# Shaping a minibinder against demethylluteothin O-methyltransferase

The surface this binder covers on demethylluteothin O-methyltransferase, from *Streptomyces thioluteus*, is an exposed β-strand flanked by helices and loops. It offers backbone groups for hydrogen bonding, nonpolar patches and several arginines. All structures and outcomes here are computed predictions, and none has been confirmed by experiment.

Target sequence: MTTTSASTTDHLIDQQVIDGQAGYTKSFLNIYDLAVFKGTAPLAWHCSPAVSRQMYDTCLGANHVEIGVGTGYLLDNATFPVADPKITLVDLNPNSLAHTAQRLNRYDVTTVRANVLEPLPLEERAYDSVGMSYLLHCVPGSIKEKGIALKHAAAVVRPGGVVFGATVLSSGVPVSARGRWTMNYLNKRGDFHNQEDNYDDLRDQLAQYFPRFQLTSRGCVGIWRAWTTD

Starting binder, 71 residues: MPPWYNVFTFYNKGRERTVIIPVPYDDDDEDLLLLLLLSDDDDSDDDDAEDAAIDRFVRREREKWERYRRR

Here is the predicted structure of the unmutated complex.
């Protein structure tokens, strides 16, 4: 279980943010964030950032759950279908939750610290949309094991709502030499756990939990939209 | 050249259609698949209408690749 409080490390990071260079540190994280999403996705994964933007612009609902919030970049740059959306942020990392909630402070934001591998502490069948962007490849386990996260997301979306997301796959999709090197590096660091993540297992997990879905690849990224309307 | 390709899976109530379409390489502009399929309503009227929409989409994607190949 990785949800136990590792507060010493969290305090060190928070202290750096709190000091007189907090604004510079936020700009620094934004630069790293842009490098990851604008550099690595097209150059390593061969998946345009436009794909993620289109996914959000077309799938976001008025009452949205984001699982795996990172730095909040994708939501911050997305368009909601209403002026005053409700956003529930779900993550295990309290620093990511705090940073993203601040980044999105123009909206009605609620944070929830939870592990997607367990049932979410959220009202069932209550939300218009659930996003799981670039999460699964960081979760330990094979897709056959960690795909339970899709079941937990399905449980909170209302009938007619959508569960959508993307993950970096290691097989069943084309992977460039640069992508393979980058993926191996991130797995060695423990930032990725996707060495067994493949298109067919993702398809099969989606089919277990959703009566209807679309799954496509762009480069080595698998992208889905799934509905629980049955 | 190592072919770039996209995989597309459409799944509805136990019916799966998976196709693989070669593409020139990552092309970020557009992703007409997602737009086409996003406009699909909850059409439970007719599985044949959904299949026809998928067939039309797949044909358009293959035609883009054929035009690229001839350049």
């Amino acid at each position: 279980m990785t949800t136990t409080s590792a507060s010493t490390t969290d305090h060190l990071i928070d202290q750096q943010v709190i000091d007189g260079q907090a604004g510079y540190t936020k700009s620094f994280l934004n630069i790293y964030d842009l490098a990851v999403f604008k550099g690595t996705a097209p150059l390593a994964w061969h998946c345009s950032p436009a794909v993620s933007r289109q996914m959000y612009d077309t799938c976001l609902g008025a009452n949205h759950v984001e699982i795996g919030v990172g730095t909040g970049y994708l939501l911050d740059n997305a368009t909601f279908p209403v002026a005053d959306p409700k956003i529930t942020l779900v993550d295990l990392n309290p620093n990511s939750l705090a940073h993203t909630a601040q980044r999105l402070n123009r909206y009605d934001v609620t944070t929830v610290r939870a592990n997607v591998l367990e049932p979410l502490p959220l009202e069932e069948r209550a939300y218009d949309s659930v996003g799981m962007s670039y999460l699964l490849h960081c979760v330990p386990g094979s897709i056959k094991e960690k795909g339970i996260a899709l079941k937990h997301a399905a449980a909170v979306v209302r009938p007619g709502g959508v569960v959508f997301g993307a993950t970096v796959l290691s097989s069943g999709v084309p992977v460039s030499a640069r992508g393979r090197w980058t993926m191996n590096y991130l797995n060695k660091r423990g930032d990725f756990h996707n060495q067994e993540d493949n298109y067919d297992d993702l398809r099969d997990q989606l089919a277990q939990y959703f009566p209807r879905f679309q799954l496509t690849s762009r480069g080595c990224v698998g992208i889905w939209r799934a509905w629980t309307t049955d | 050249m190592p072919p770039w390709y996209n995989v597309f899976t459409f799944y509805n109530k136990g019916r799966e259609r998976t196709v693989i379409i070669p593409v020139p390489y990552d092309d970020d502009d557009e992703d007409l698949l997602l737009l086409l399929l996003l406009s699909d309503d909850d059409d439970s009227d007719d599985d044949d209408a959904e299949d026809a929409a998928i067939d039309r989409f797949v044909r358009r994607e293959r035609e883009k690749w054929e035009r690229y190949r001839r350049r």

At the start, the binder's first strand pairs with the target: V7, T9, Y11 and the adjoining K13 make backbone hydrogen bonds to target S217, L215, F213 and P211. Each trial makes substitutions in the best binder so far, called the reference.

## Trial 1: N6->Y, D31->E, L38->K

Binder N6 rests on target R218, D31 grazes target Q54 and R218, and L38 has no lasting contact. What follows from tyrosine, glutamate and lysine here?

The modelled interface deteriorates sharply. Y6 still meets target R218 and E31 hydrogen-bonds to target Q54, but K38 lies against target R225 and W227. Repulsion between lysine and arginine is a plausible cause, though it is not tested alone.

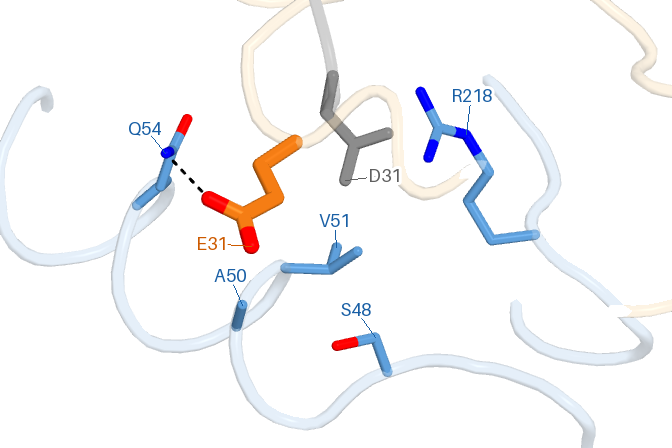
D31->E near target A50 and Q54, with the old side chain gray, the new one orange and target residues blue. Here and below, any dashes link polar atoms that lie close in one sampled model; the text follows the consensus of the predictions, so the two can differ.

## Trial 2: N6->R, V7->R, E16->L

Binder N6 touches target R218, V7 touches target Y199, and E16 forms a salt bridge with target R203. How do two arginines and a leucine compare?

The modelled interface is about as good, and the reference stays. In a shifted pose, R7 pairs with target D200 but approaches target R203, while R6 sits beside target R218. Attraction and repulsion may roughly cancel.

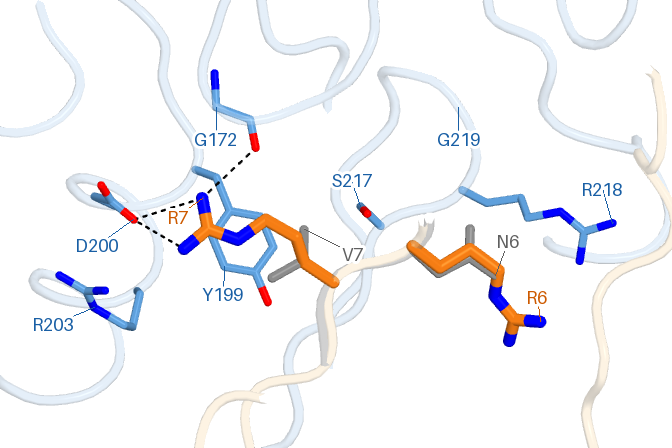
V7->R and N6->R with target Y199, D200, R203 and R218.

## Trial 3: W4->Y, Y5->F, N6->R

Binder W4 covers target H46, P174 and S176, and Y5 lies on target V173 and P174. What if both rings change while N6, against target R218, becomes arginine?

The computed effect is neutral, so nothing is kept. Y4 hydrogen-bonds to target H46, both new rings touch target P174, and R6 stays beside target R218. One aromatic can apparently stand in for another here.

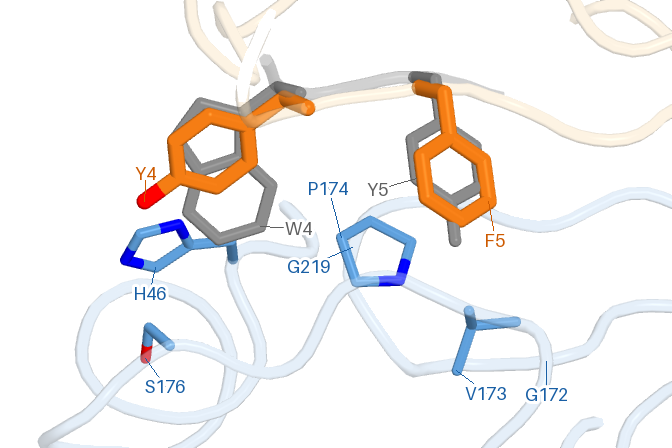
Y5->F and W4->Y with target H46, V173, P174 and S176.

## Trial 4: W4->D, N6->V, F57->L

Binder W4 spans target H46, P174 and S176, N6 meets target R218, and F57 has no stable contact. What do aspartate, valine and leucine do?

The combination is computed to be unfavorable. D4 hydrogen-bonds to target H46 but gives up the ring's packing, and V6 only brushes target S217 and R218. Less buried surface is a likely reason.

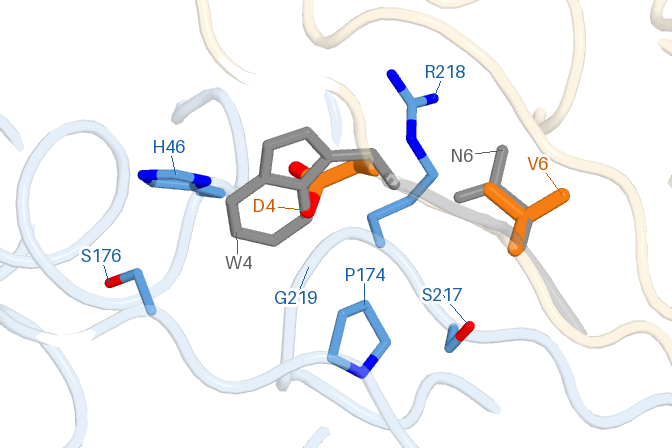
W4->D and N6->V with target H46, P174, S176 and R218.

## Trial 5: D28->H, L35->V

Binder D28 just reaches target A50, and L35 holds no consistent contact. Do histidine and valine matter at these positions?

The modelled interface improves, and this design becomes the reference. Neither new residue engages the target steadily, although binder E30 gains a hydrogen bond to target S48. The substituted residues' own contacts do not explain the result.

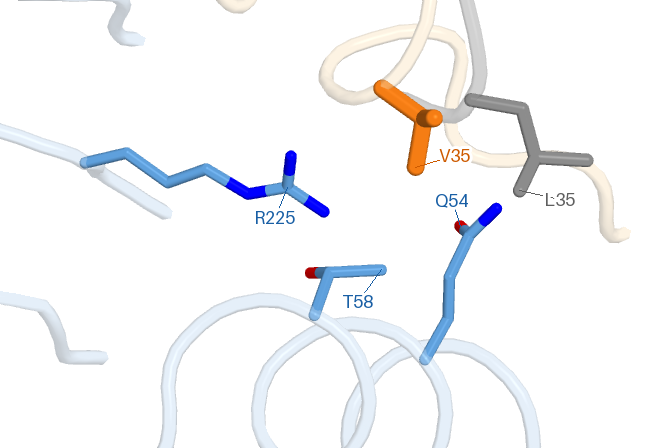
L35->V with target Q54, T58 and R225.

## Trial 6: L32->A, L36->F, D40->G

In the binder's first helix, L32 grazes target R218, while L36 and D40 currently lack steady partners. How do alanine, phenylalanine and glycine fare?

They are computed to be favorable, and all three are carried forward. A32 remains marginal, but F36 lies across target Q214, L215 and T216. The backbones of F36 and G40 hydrogen-bond to target Q214 and R212, respectively, and binder D41 gains a salt bridge to target R225. Together, the substitutions probably seat the helix more closely on the target's sheet.

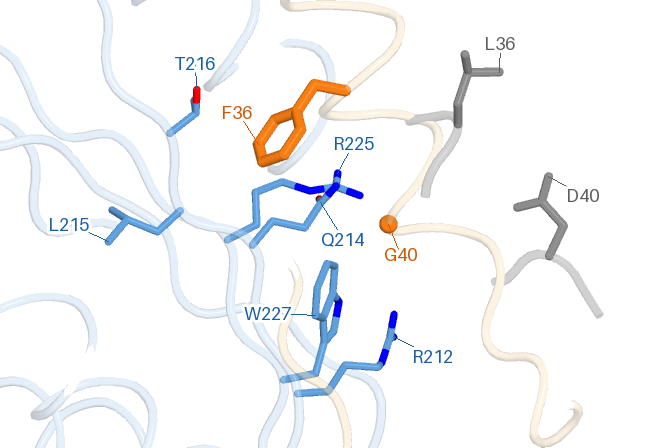
L36->F and D40->G with target R212, Q214, L215 and T216, the old binder laid onto the new pose.

## Trial 7: E30->S, L33->Y, F36->E

Binder E30 contacts target A50 and Q54, L33 meets target V51, Q54 and R218, and F36 covers target Q214 through T216. What happens with serine, tyrosine and glutamate?

The modelled interface deteriorates. S30 scarcely reaches the target, Y33 lies against target Q54, T216 and I223, and E36 leaves the strand to hydrogen-bond with target Q54. That polar contact may be a poor exchange for the phenylalanine's packing.

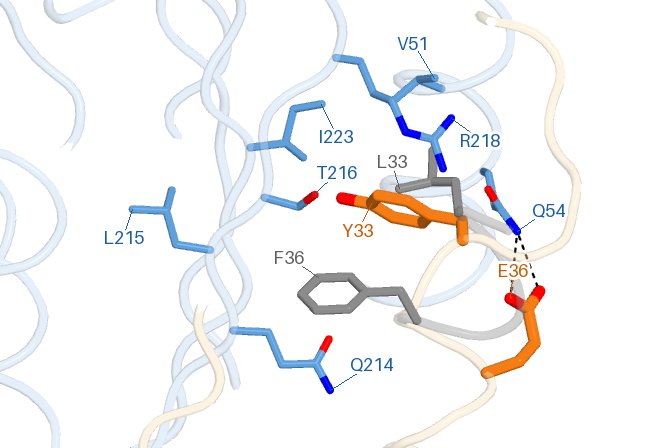
L33->Y and F36->E with target V51, Q54, Q214, T216 and I223.

## Trial 8: N6->T, T9->L

Binder N6 leans on target R218. T9 hydrogen-bonds to target Y199 and nestles among target R203, F213 and L215. What comes of threonine at 6 and leucine at 9?

The pair is computed to be strongly unfavorable. The pose shifts and T6 makes only glancing contacts. L9 keeps the packing and strand pairing but loses the hydrogen bonds to target Y199, suggesting that this site suits a small side chain with a hydroxyl.

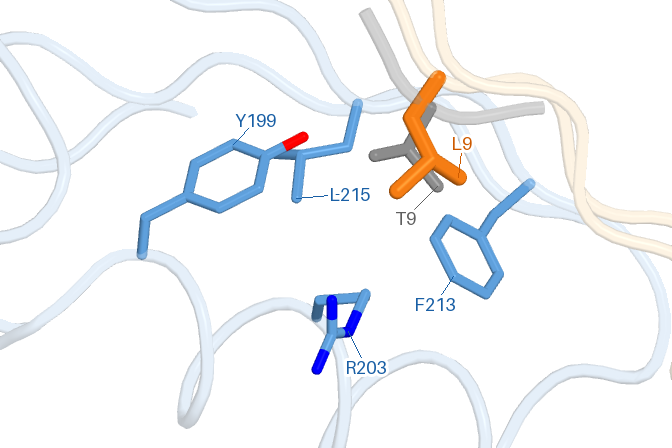
T9->L with target Y199, R203, F213 and L215.

## Trial 9: Y5->F, V7->R

Binder Y5 sits on target V173 and P174, and V7 on target Y199. How does this reference respond to phenylalanine and arginine?

Its modelled interface deteriorates. F5 keeps the loop contacts, and R7 again finds both target D200 and R203. Elsewhere, binder L33 loses target V51 and F36 loses its hydrogen bond to target Q214. Each substitution appears in an earlier neutral trial, so the cost may depend on context, such as how the helix now sits.

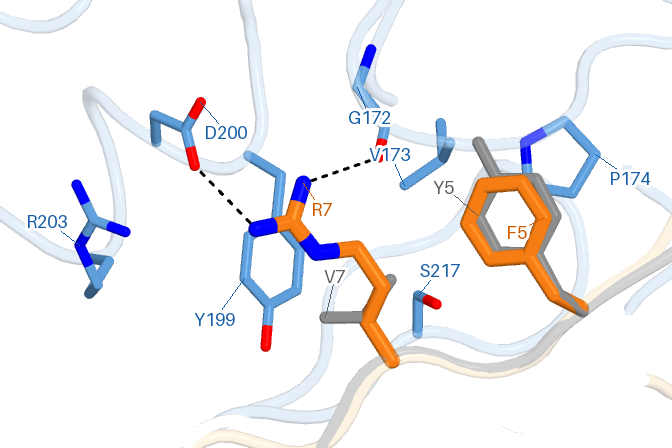
V7->R and Y5->F with target V173, P174, Y199, D200 and R203.

## Trial 10: F8->Y, Y25->E, V35->L

Binder F8 rests on target T216 and R218, Y25 contacts target H46, and V35 has no regular partner. What do tyrosine, glutamate and a return to leucine bring?

The modelled interface improves, giving a new reference. Y8 preserves the ring's packing and adds a hydrogen bond to target R218. E25 retains only a backbone hydrogen bond to target H46, and L35 remains unengaged. The added hydroxyl is a plausible contributor, though its effect is not isolated.

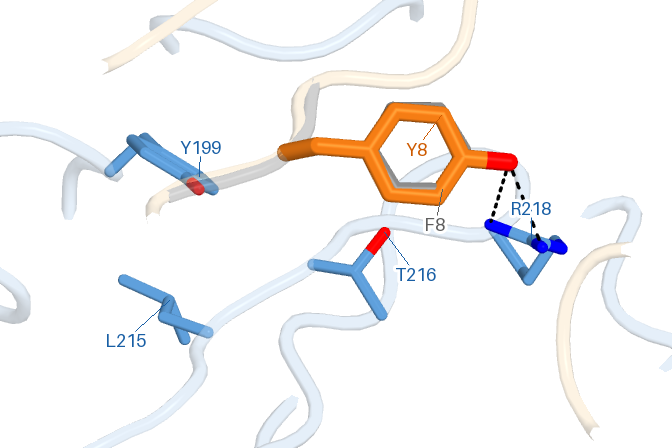
F8->Y with target T216 and R218.

## Trial 11: L34->R, S39->I

Binder L34 skims target Q54 and T58, while S39 hydrogen-bonds to target Q214. What is the effect of arginine and isoleucine?

The change is computed to be favorable, and both join the reference. Each new side chain touches the target only lightly, while binder L37 gains contact with target M55 and loses target Q54. The helix may settle differently, but the contacts give no clear explanation.

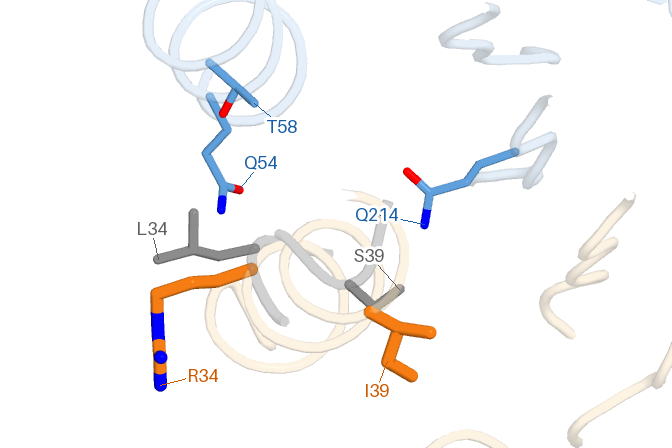
L34->R and S39->I with target Q54, T58 and Q214.

## Trial 12: W4->N, N6->K, E16->A

Binder W4 covers target H46, P174 and S176, N6 touches target R218, and E16 pairs with target R203. Where do asparagine, lysine and alanine lead?

Here the modelled interface deteriorates. N4 hardly reaches target P174, K6 puts positive charge beside target R218, and A16 cannot form the salt bridge. Lost packing and poorer charge matching could both contribute.

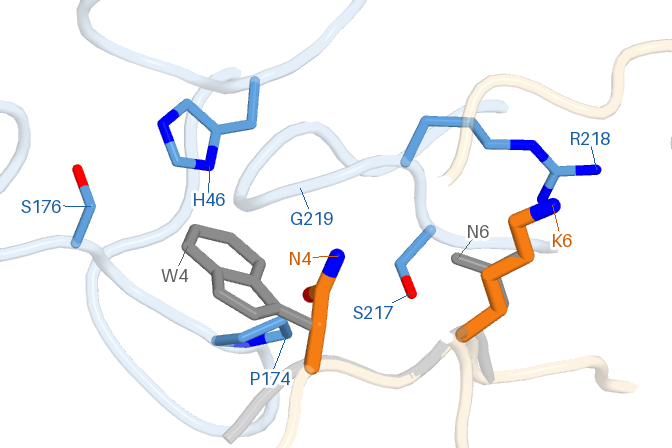
W4->N and N6->K with target H46, P174, S176 and R218.

## Trial 13: W4->S, F10->Y

Binder W4 has the same loop contacts, and F10 grazes target F213. What if they become serine and tyrosine?

The modelled interface holds level, and the reference is unchanged. S4 only brushes target P174, while Y10 hydrogen-bonds to target R212 and rests on target Q214. A gain at 10 may offset a loss at 4, or the tryptophan may matter less than its contacts suggest.

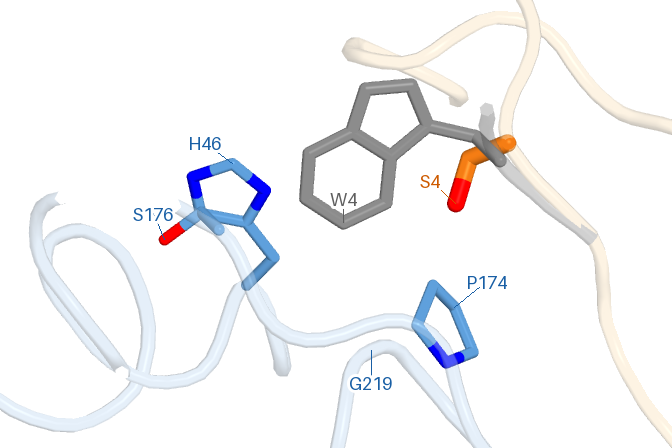
W4->S with target H46, P174 and S176.

## Trial 14: W4->N, F36->N

Binder W4 lies on target H46, P174 and S176, and F36 on target Q214 through T216. How does asparagine serve at both positions?

It is computed to be highly unfavorable. N4 makes only faint contact, N36 has no steady partner, and binder Y8 loses its hydrogen bond to target R218. Small amides probably cannot replace the surface that both rings bury.

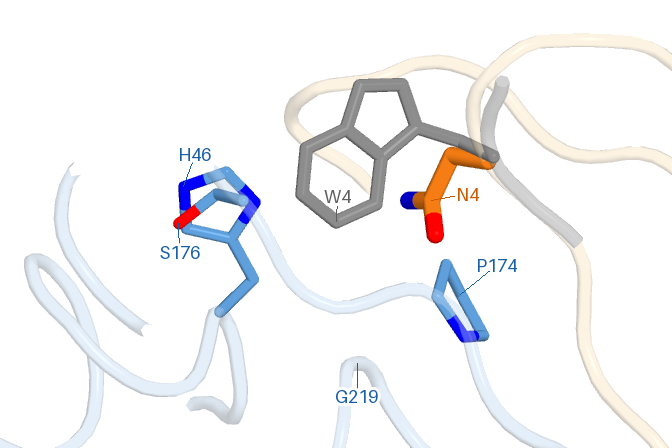
W4->N with target H46, P174, S176 and G219.

## Trial 15: Y5->L, T9->Y, T18->W

Binder Y5 contacts target V173 and P174, T9 hydrogen-bonds to target Y199, and T18 just reaches target R203. What do leucine, tyrosine and tryptophan change?

The modelled interface deteriorates greatly. W18 gains packing against target Y199 and R203, but L5 is only loosely engaged and Y9 lacks the hydrogen bonds to target Y199. As with leucine at 9, bulk may be the problem: tyrosine has a hydroxyl, but holds it much farther from the backbone.

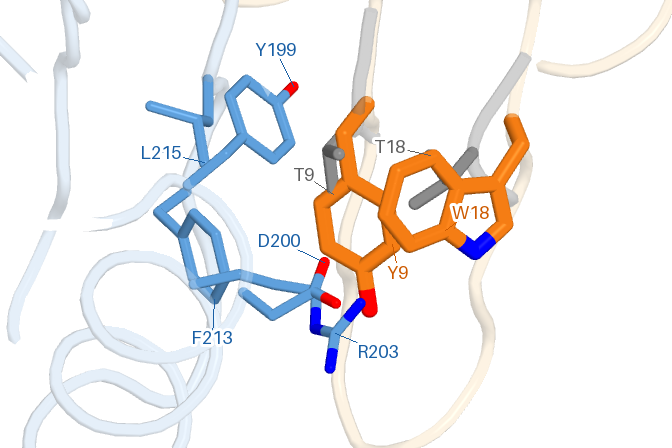
T9->Y and T18->W with target Y199, R203, F213 and L215.

## Trial 16: Y5->M, N6->D, E16->D

Binder Y5 touches target V173 and P174, N6 meets target R218, and E16 pairs with target R203. How do methionine and two aspartates compare?

The computed outcome is about the same, so the reference stands. D6 adds a salt bridge to target R218, M5 touches only target P174, and D16 keeps its salt bridge without the packing. Better charge pairing may balance the reduced contact.

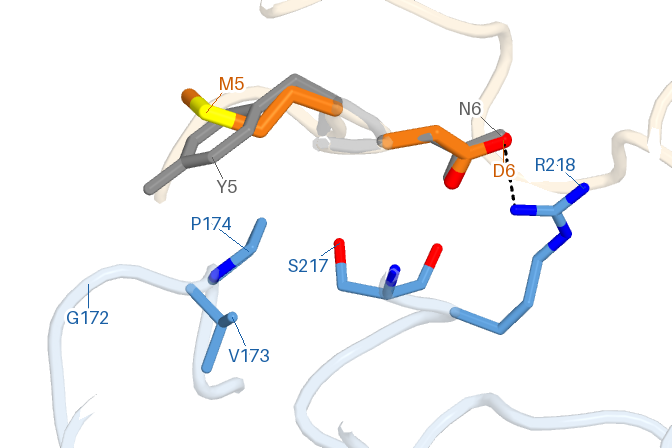
Y5->M and N6->D with target V173, P174 and R218.

## The resulting design

The best design overall comes from trial 11. It carries F8->Y, Y25->E, D28->H, L32->A, L34->R, L36->F, S39->I and D40->G, with position 35 back at leucine. Its interface is confidently predicted and computed to be far more favorable than the starting one.

Final sequence: MPPWYNVYTFYNKGRERTVIIPVPEDDHDEDALRLFLLIGDDDSDDDDAEDAAIDRFVRREREKWERYRRR

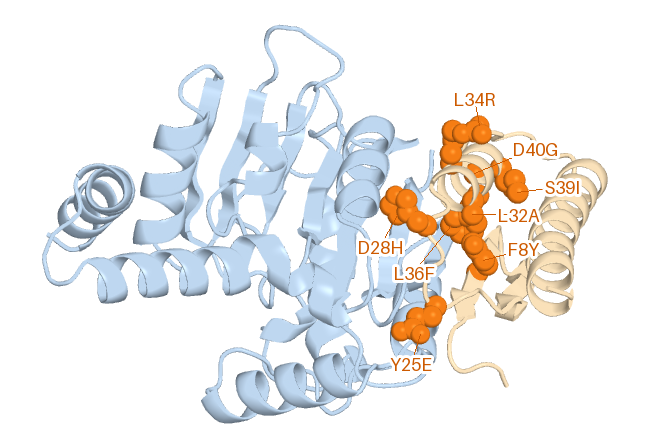
The whole final complex, with the target pale blue, the binder pale orange and side chains that differ from the start as orange spheres.

## What this target wants from a binder

The predictions favor a strand paired along target P211 to S217, with a helix packed alongside. Because substitutions come in groups, preferences at single positions are inferences.

On the binder's strand, they favor compact valine at 7, threonine at 9 for hydrogen bonding to target Y199, and tyrosine at 8 against target T216 and R218. Binder Y11, never varied, covers target A207, P211 and F213. In the helix, they favor an aromatic ring at 36 over target Q214 through T216, with nonpolar L33 and L37 near target M55. Aromatics at 4 and 5 suit the loop around target P174, although some combinations tolerate their loss. Acidic binder residues E16, E30, D41 and D43 pair with target R203, R53, R225 and R212, respectively.

The predictions argue against bulky residues at 9, glutamate or asparagine at 36, and aspartate or asparagine at 4. Positive charge beside the target's arginines also calls for caution, since variants carrying it at 6, 7 or 38 are computed to be neutral at best.